Side-chain changes in a minibinder against a Corynebacterium DUF3168 domain-containing protein

This site on a DUF3168 domain-containing protein from Corynebacterium mixes arginine, lysine and histidine side chains with hydrophobic ones, spread across strands, loops and a helical stretch. A binder has to cover that surface while compensating for the water that polar groups give up on burial. All structures and outcomes described here are computed predictions, and none comes from an experiment.

Target sequence: MIPVPYTTQDIAVAELEAAVEVPVSTEMPQPRPSQHIVLSRIGGGPRSIATNDPRFLIECYAPDALEAEALAEKAQHAWVHLRGNGIVRGYTDNNLAPYPSPDVEHTRFQFTGALKLRL

Starting binder, 69 residues: SKAAVRAFFKGLANLVLDDDEKDIDKVKKENPGESEEVIDKLIAEKDREADERIANLEKQQRETLALMN

The predicted pose of the binder on its target:
């Protein structure tokens, strides 16, 4: 198999999007879907001699608070079960919470987490 | 050489990760009727064991490299 080079963000986007079935992106999309997730690298780096632990902010947007919280809970559950494509596992900081949304059409919930990736 | 030592221990750590992946596949295959909570707990123990084995390899690498100074 000829490998396709992907960034850690591309892998995280693809795997999370498959699990939650709403658009996932690394930047605020234009136009904005009614429900969507924005994934941002916030840190992390080499964790061990064989793994790297990039850290992410996962912002979950939906039209109201009930939907945004449900999406974030689904995303957090999916995150901790991610495996494969170089992902050993996902883990979170158990800090899911609401935050002000930049857009009156959406409500925002977010959490932080990391992926343990093979080097 | 120090580079050879680092490559050796990285190789061992990758085998630990390979074993962990196999252990997790086995947990899923051997417990098809179990709840997600039970499966997650079993998997978490395998992951903890793998993390511990890698940490031990890192310690061994540090000790080996220190002997080469």
């Amino acid at each position: 198999m000829i490998p396709v080079p992907y960034t850690t963000q591309d892998i995280a986007v693809a795997e999370l999007e498959a699990a939650v079935e709403v658009p996932v992106s690394t930047e605020m999309p234009q136009p904005r879907p009614s429900q969507h997730i924005v994934l941002s690298r916030i840190g992390g780096g080499p964790r061990s001699i064989a793994t790297n632990d990039p850290r992410f902010l996962i912002e979950c947007y939906a039209p109201d608070a009930l939907e945004a919280e449900a999406l974030a809970e689904k995303a957090q559950h999916a995150w901790v079960h991610l495996r494969g494509n170089g992902i050993v596992r996902g883990y979170t900081d158990n800090n899911l919470a609401p935050y002000p949304s930049p857009d009156v059409e959406h409500t925002r919930f977010q959490f932080t987490g990391a992926l343990k990736l093979r080097l | 050489s120090k580079a050879a030592v680092r490559a050796f221990f990285k190789g061992l750590a990758n085998l630990v990760l390979d074993d962990d992946e196999k252990d997790i596949d086995k947990v899923k295959k051997e417990n098809p009727g179990e709840s997600e909570e039970v499966i997650d707990k079993l998997i978490a123990e395998k992951d903890r064991e793998a993390d511990e084995r890698i940490a031990n390899l890192e310690k061994q690498q540090r000790e080996t490299l220190a002997l080469m100074n």

The binder meets the target through two helices. Each variant is compared with the baseline, meaning the best design up to that point, initially the starting binder.

Lysine in place of Asp47, on binder helix 2, is expected to reduce affinity sharply. The aspartate forms salt bridges with target Arg83 and Arg89. Lysine hydrogen-bonds to the backbone of target Val80, but loses both bridges and brings a positive charge close to Arg89, which probably outweighs the new bond.

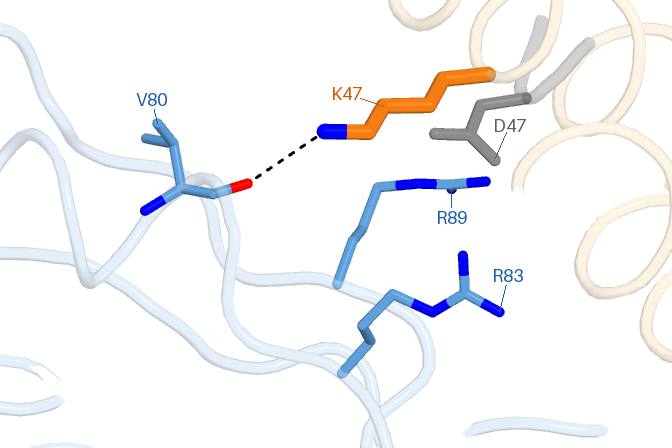
Lysine (orange) in place of binder Asp47 (gray), with target Val80, Arg83 and Arg89 in blue. Each close-up shows one of several predicted models, with close polar atoms joined by dashes; only those that persist from model to model count as bonds in the text.

With glutamine in place of Leu17, on helix 1, predicted affinity falls steeply. Leucine rests against target Thr51 and Arg118, with a backbone hydrogen bond to the latter. The variant cannot be placed reliably on the target, so a need for nonpolar packing here is only an inference.

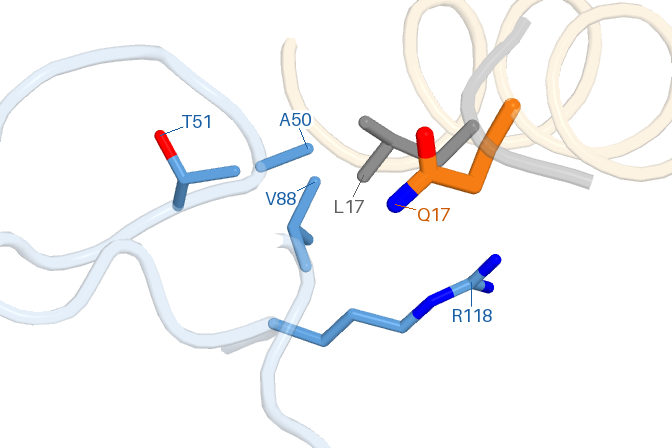
Glutamine in place of Leu17, overlaid on the earlier pose, with target Ala50, Thr51, Val88 and Arg118.

Phenylalanine in place of Ala13, also on helix 1, gives a large predicted loss. The alanine methyl group touches target Ile49. A ring may be too bulky for that space, although the variant has no dependable binding geometry to show it.

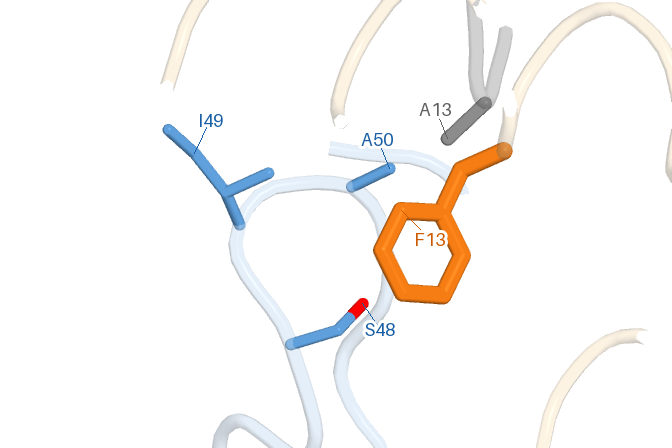
Phenylalanine in place of Ala13, with target Ser48, Ile49 and Ala50.

Leucine in place of Asn14, on helix 1, is expected to enhance affinity. Asparagine only grazes target Ala50 and Arg118, whereas leucine settles against both. The added hydrophobic contact seems to make up for losses nearby: binder Leu17 gives up target Thr51 and the backbone bond to Arg118, and binder Glu21 loses its bridge to that arginine. Leu14 enters the baseline.

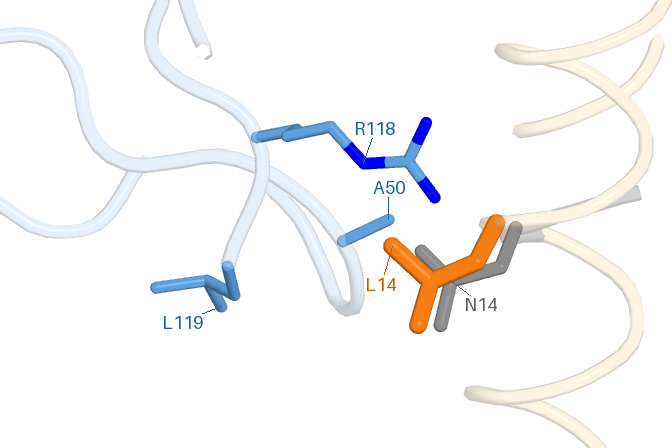
Leucine in place of Asn14, with target Ala50, Arg118 and Leu119.

Glutamine in place of Asp18, one turn along, is predicted to be deleterious. Aspartate pairs with target Arg118, while the neutral amide finds no lasting partner. Other contacts rearrange, including new bridges from binder Asp51 to target Arg47 and Lys116, but apparently do not replace the missing charge pair.

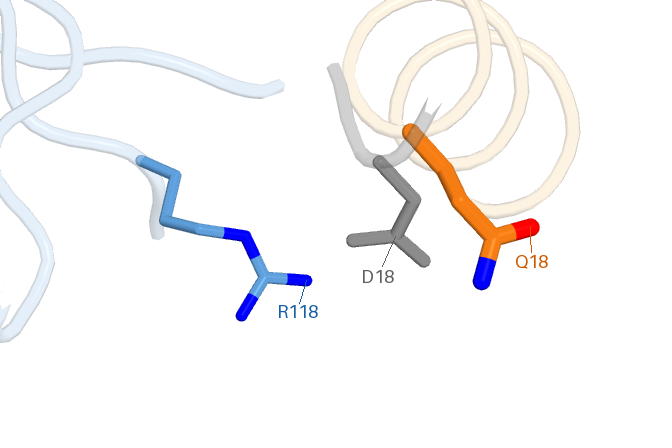
Glutamine in place of Asp18, with target Arg118.

With glutamine in place of Asp40, on helix 2, predicted affinity rises. The side chain trades a hydrogen bond and contact with target His81 for packing against Val80, which may suit a longer, uncharged residue. Elsewhere, binder Leu17 picks up target Ala50 and Thr51, and binder Asp20 pairs with target Lys116, so the benefit may be partly indirect. Gln40 is carried forward.

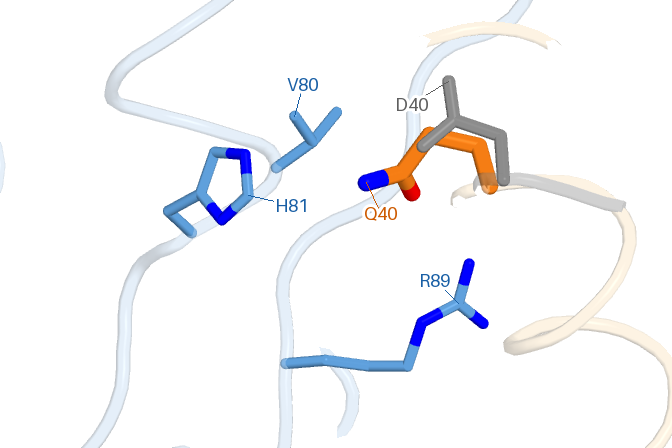
Glutamine in place of Asp40, with the earlier binder overlaid on the new pose and target Val80, His81 and Arg89 drawn.

Tyrosine in place of Ile24, on helix 1, is predicted to be strongly deleterious. In this baseline, isoleucine lies against target Arg89. Tyrosine instead touches and hydrogen-bonds to target His81, while binder Lys28 and Glu36 each lose an interaction with that histidine. The ring appears to compete for a partner that is already engaged.

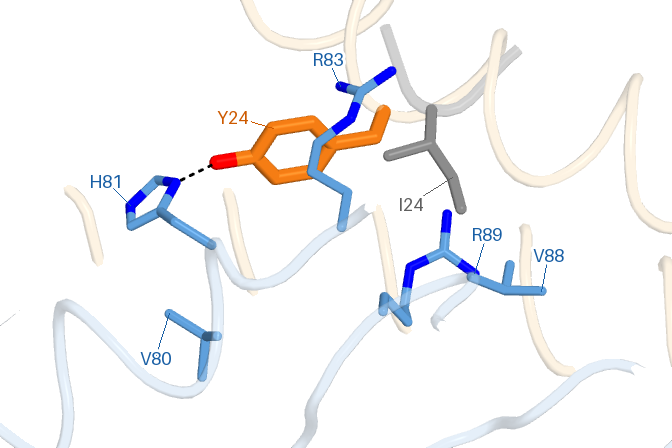
Tyrosine in place of Ile24, with target Val80, His81, Arg83, Val88 and Arg89.

Valine in place of Asp47 brings a large predicted loss. The aspartate now bridges to target Arg89 and Lys116, and valine retains only packing against Arg89. Since a neutral and a positive replacement both fare badly, the negative charge itself probably matters.

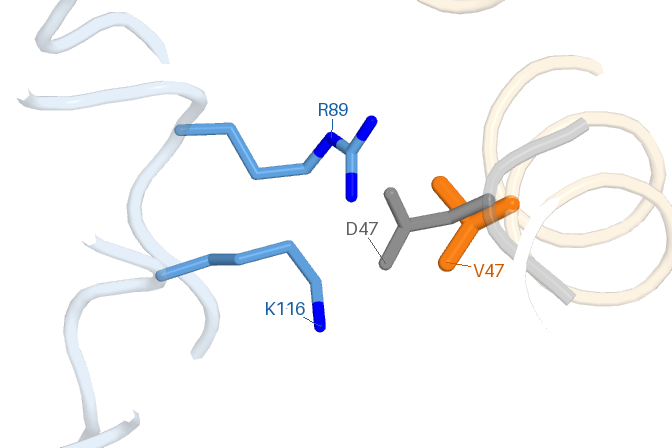
Valine in place of Asp47, with target Arg89 and Lys116.

Aspartate in place of Glu21, on helix 1, is expected to reduce affinity greatly. Glutamate lies along target Arg83 and Val88, has a backbone hydrogen bond with Arg83, and in this baseline again pairs with target Arg118. Aspartate makes only a salt bridge to Arg83. The charge is unchanged, which points to the reach of the extra methylene group.

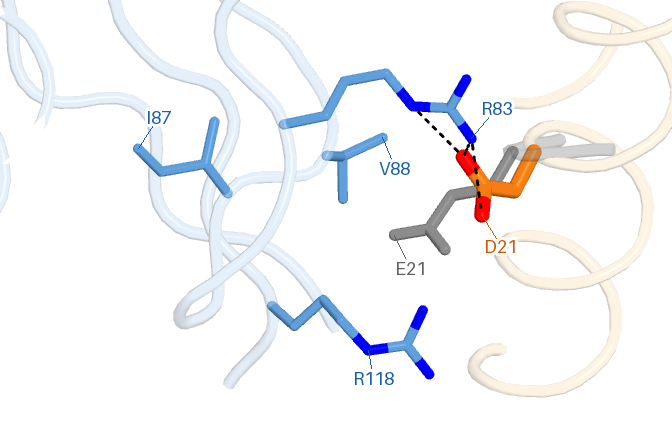
Aspartate in place of Glu21, with target Arg83, Ile87, Val88 and Arg118.

With valine in place of Ile43, on helix 2, predicted affinity falls sharply. Isoleucine presses against target Arg89, but the smaller valine merely brushes target Arg83. Binder Asp20 also loses its salt bridge and Glu21 its packing, suggesting that one carbon helps set how the two proteins sit together.

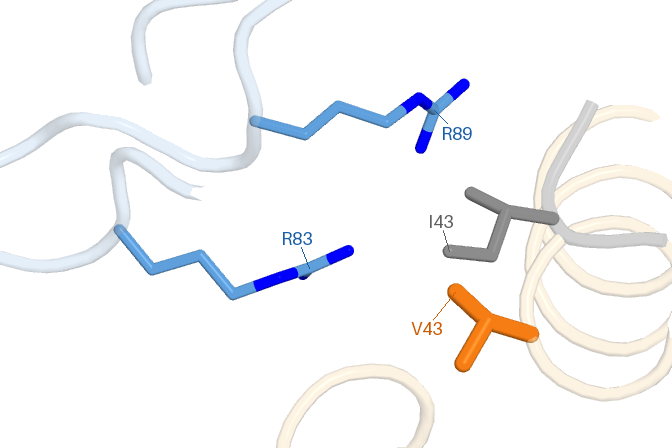
Valine in place of Ile43, with target Arg83 and Arg89.

Phenylalanine in place of Glu36, on helix 2, produces a large predicted loss. Glutamate touches and hydrogen-bonds to target His81, whereas the ring lies against target His77 and Val80. Binder Lys28 loses its bond to His81 as well. The new packing seems a poor exchange for two polar interactions with the histidine.

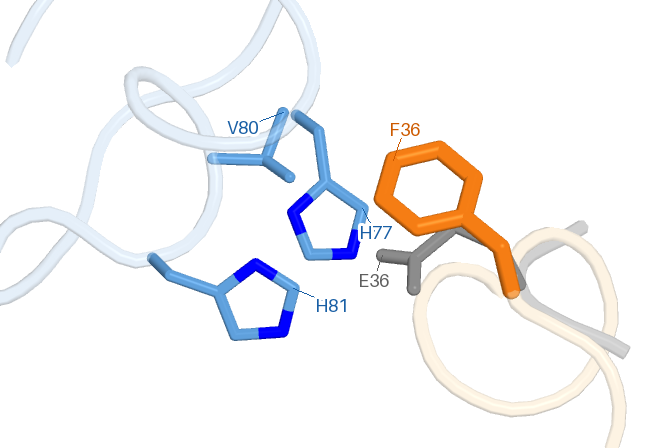
Phenylalanine in place of Glu36, with target His77, Val80 and His81.

Leucine in place of Asp20, on helix 1, is predicted to be beneficial. A salt bridge with target Lys116 gives way to packing against both that lysine and target Val88, and binder Gln40 gains a hydrogen bond to target Arg89. Lysine has a long hydrocarbon stem, and covering it along with the valine may be worth more than the ion pair. Leu20 joins Leu14 and Gln40 in the baseline.

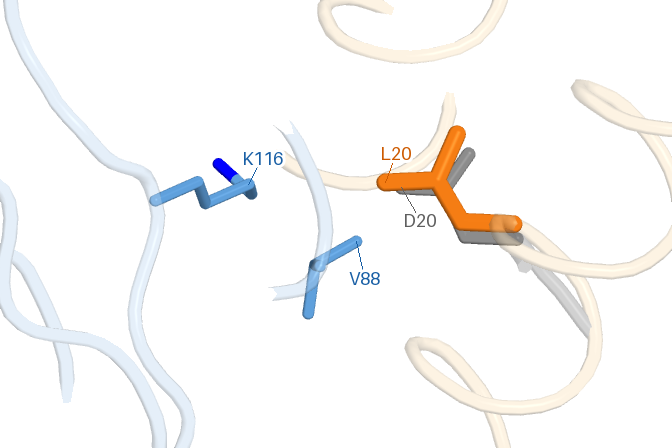
Leucine in place of Asp20, with target Val88 and Lys116.

Phenylalanine in place of Lys10, on helix 1, is predicted to be neutral. Both residues touch target Leu119, and the ring also reaches target Ala50. Binder Leu14 loses its own contact with Ala50, so the two effects may cancel. The baseline keeps lysine.

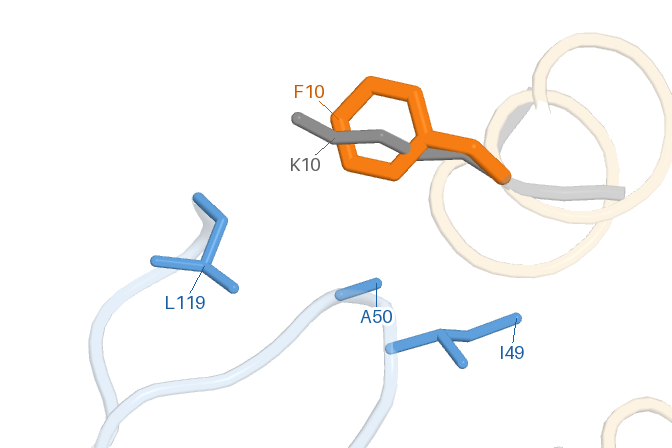
Phenylalanine in place of Lys10, with target Ile49, Ala50 and Leu119.

Tyrosine in place of Gln61, on helix 2, leaves predicted affinity about level. Glutamine scarcely reaches target Ile49, while tyrosine leans on it, joined by binder Arg6 and Lys10. However, binder Ala13 leaves Ile49 and Lys10 leaves target Leu119. Packing seems to be redistributed without net benefit, and the change is not kept.

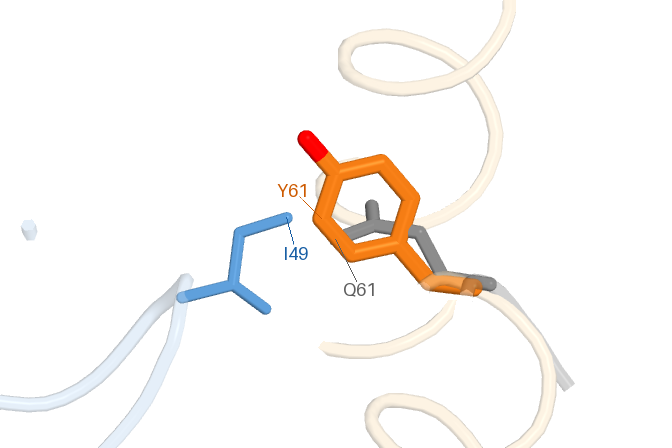
Tyrosine in place of Gln61, with target Ile49.

Tryptophan in place of Gln40 is expected to reduce affinity. It preserves the contact with target Val80 but lacks the hydrogen bond to target Arg89, and binder Glu36 no longer rests against target His81. Glutamine may offer a balance of size and polarity that neither aspartate nor tryptophan matches.

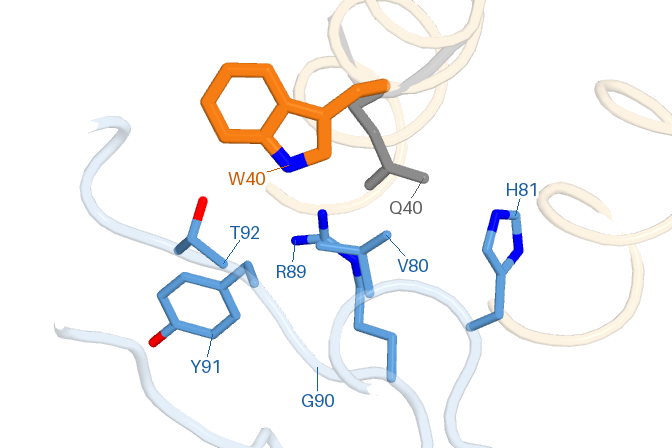
Tryptophan in place of Gln40, with target Val80, His81, Arg89, Gly90, Tyr91 and Thr92.

With valine in place of Glu49, on binder helix 2, predicted affinity is essentially unchanged. Neither side chain makes persistent contact with the target, which likely explains the tolerance. Glutamate stays.

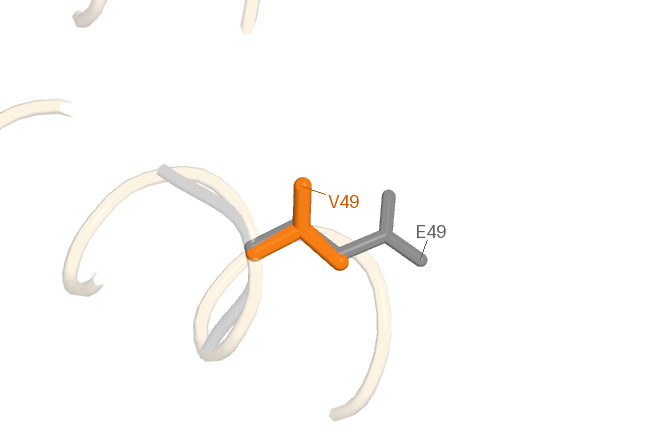
Valine in place of binder Glu49, with no target residue near enough to draw.

Isoleucine in place of Ala13 gives a predicted loss. It keeps the contact with target Ile49 and adds Ala50, but binder Leu17 loses Ala50, binder Lys10 shifts off target Leu119, and the bond from binder Gln40 to target Arg89 disappears. Together with the phenylalanine variant at this position, this suggests that extra bulk disturbs the surrounding fit.

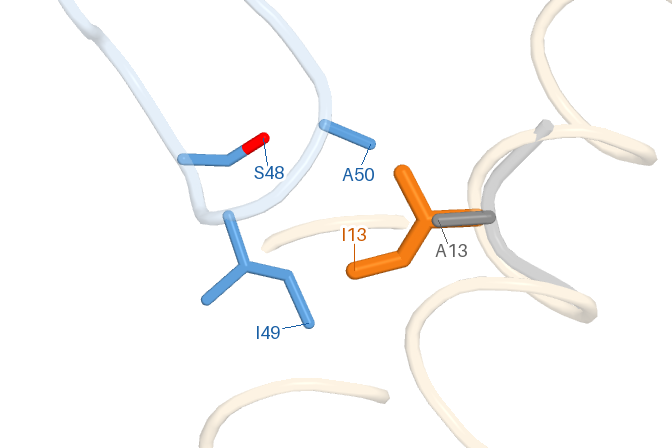
Isoleucine in place of Ala13, with target Ser48, Ile49 and Ala50.

Tyrosine in place of Leu17 is predicted to be deleterious. Like leucine, it contacts target Ala50 and Thr51, and it adds hydrogen bonds to target Ser48 and Thr51. Its packing moves from target Arg118 to Lys116, and binder Gln40 loses its bond to target Arg89. The contacts do not clearly explain the outcome, though the new bonds may not repay the cost of removing water from the hydroxyl.

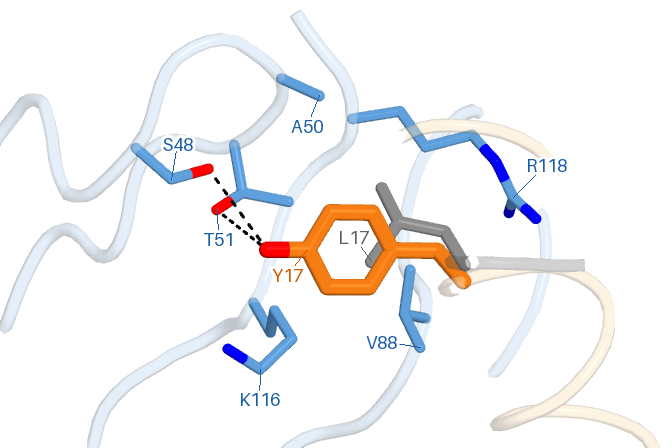
Tyrosine in place of Leu17, with target Ser48, Ala50, Thr51, Val88, Lys116 and Arg118.

The best design overall carries leucine in place of Asn14, leucine in place of Asp20 and glutamine in place of Asp40. It shows a large predicted gain over the starting binder, and its interface is modelled with confidence.

Final sequence: SKAAVRAFFKGLALLVLDDLEKDIDKVKKENPGESEEVIQKLIAEKDREADERIANLEKQQRETLALMN

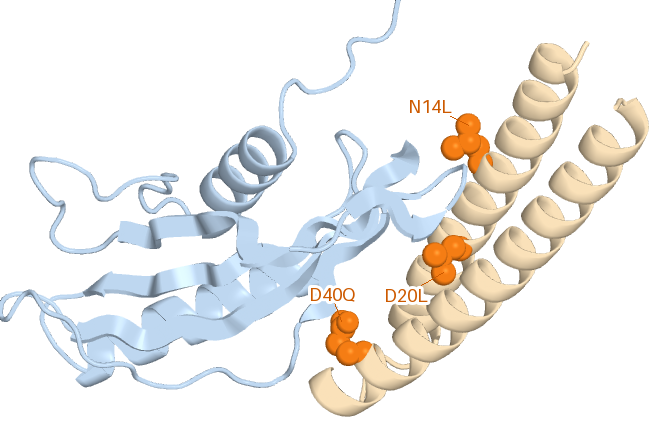
The final complex, with the target pale blue, the binder pale orange and side chains that differ from the start as orange spheres.

Against this target, the predictions favor aliphatic packing combined with well-placed acids. On binder helix 1, they favor a small Ala13 against target Ile49, and leucines at positions 14, 17 and 20, which together cover target Ala50, Thr51, Val88, Lys116 and Arg118. Binder Ile24 and Ile43 supply nonpolar contact with target Arg89.

Among polar binder residues, the predictions favor Asp18 and the longer Glu21 opposite target Arg118, Asp47 opposite target Arg89 and Lys116, Glu36 at target His81, and a neutral Gln40 reaching target Val80 and Arg89. An acid is not always preferred beside a basic residue, as binder Leu20 shows. The predictions argue against removing the charge at binder positions 18 or 47, shortening 21 or 43, enlarging 13, making 17 polar, or placing aromatic rings at 17, 24, 36 or 40. Rings at 10 and 61 are tolerated but bring no predicted gain.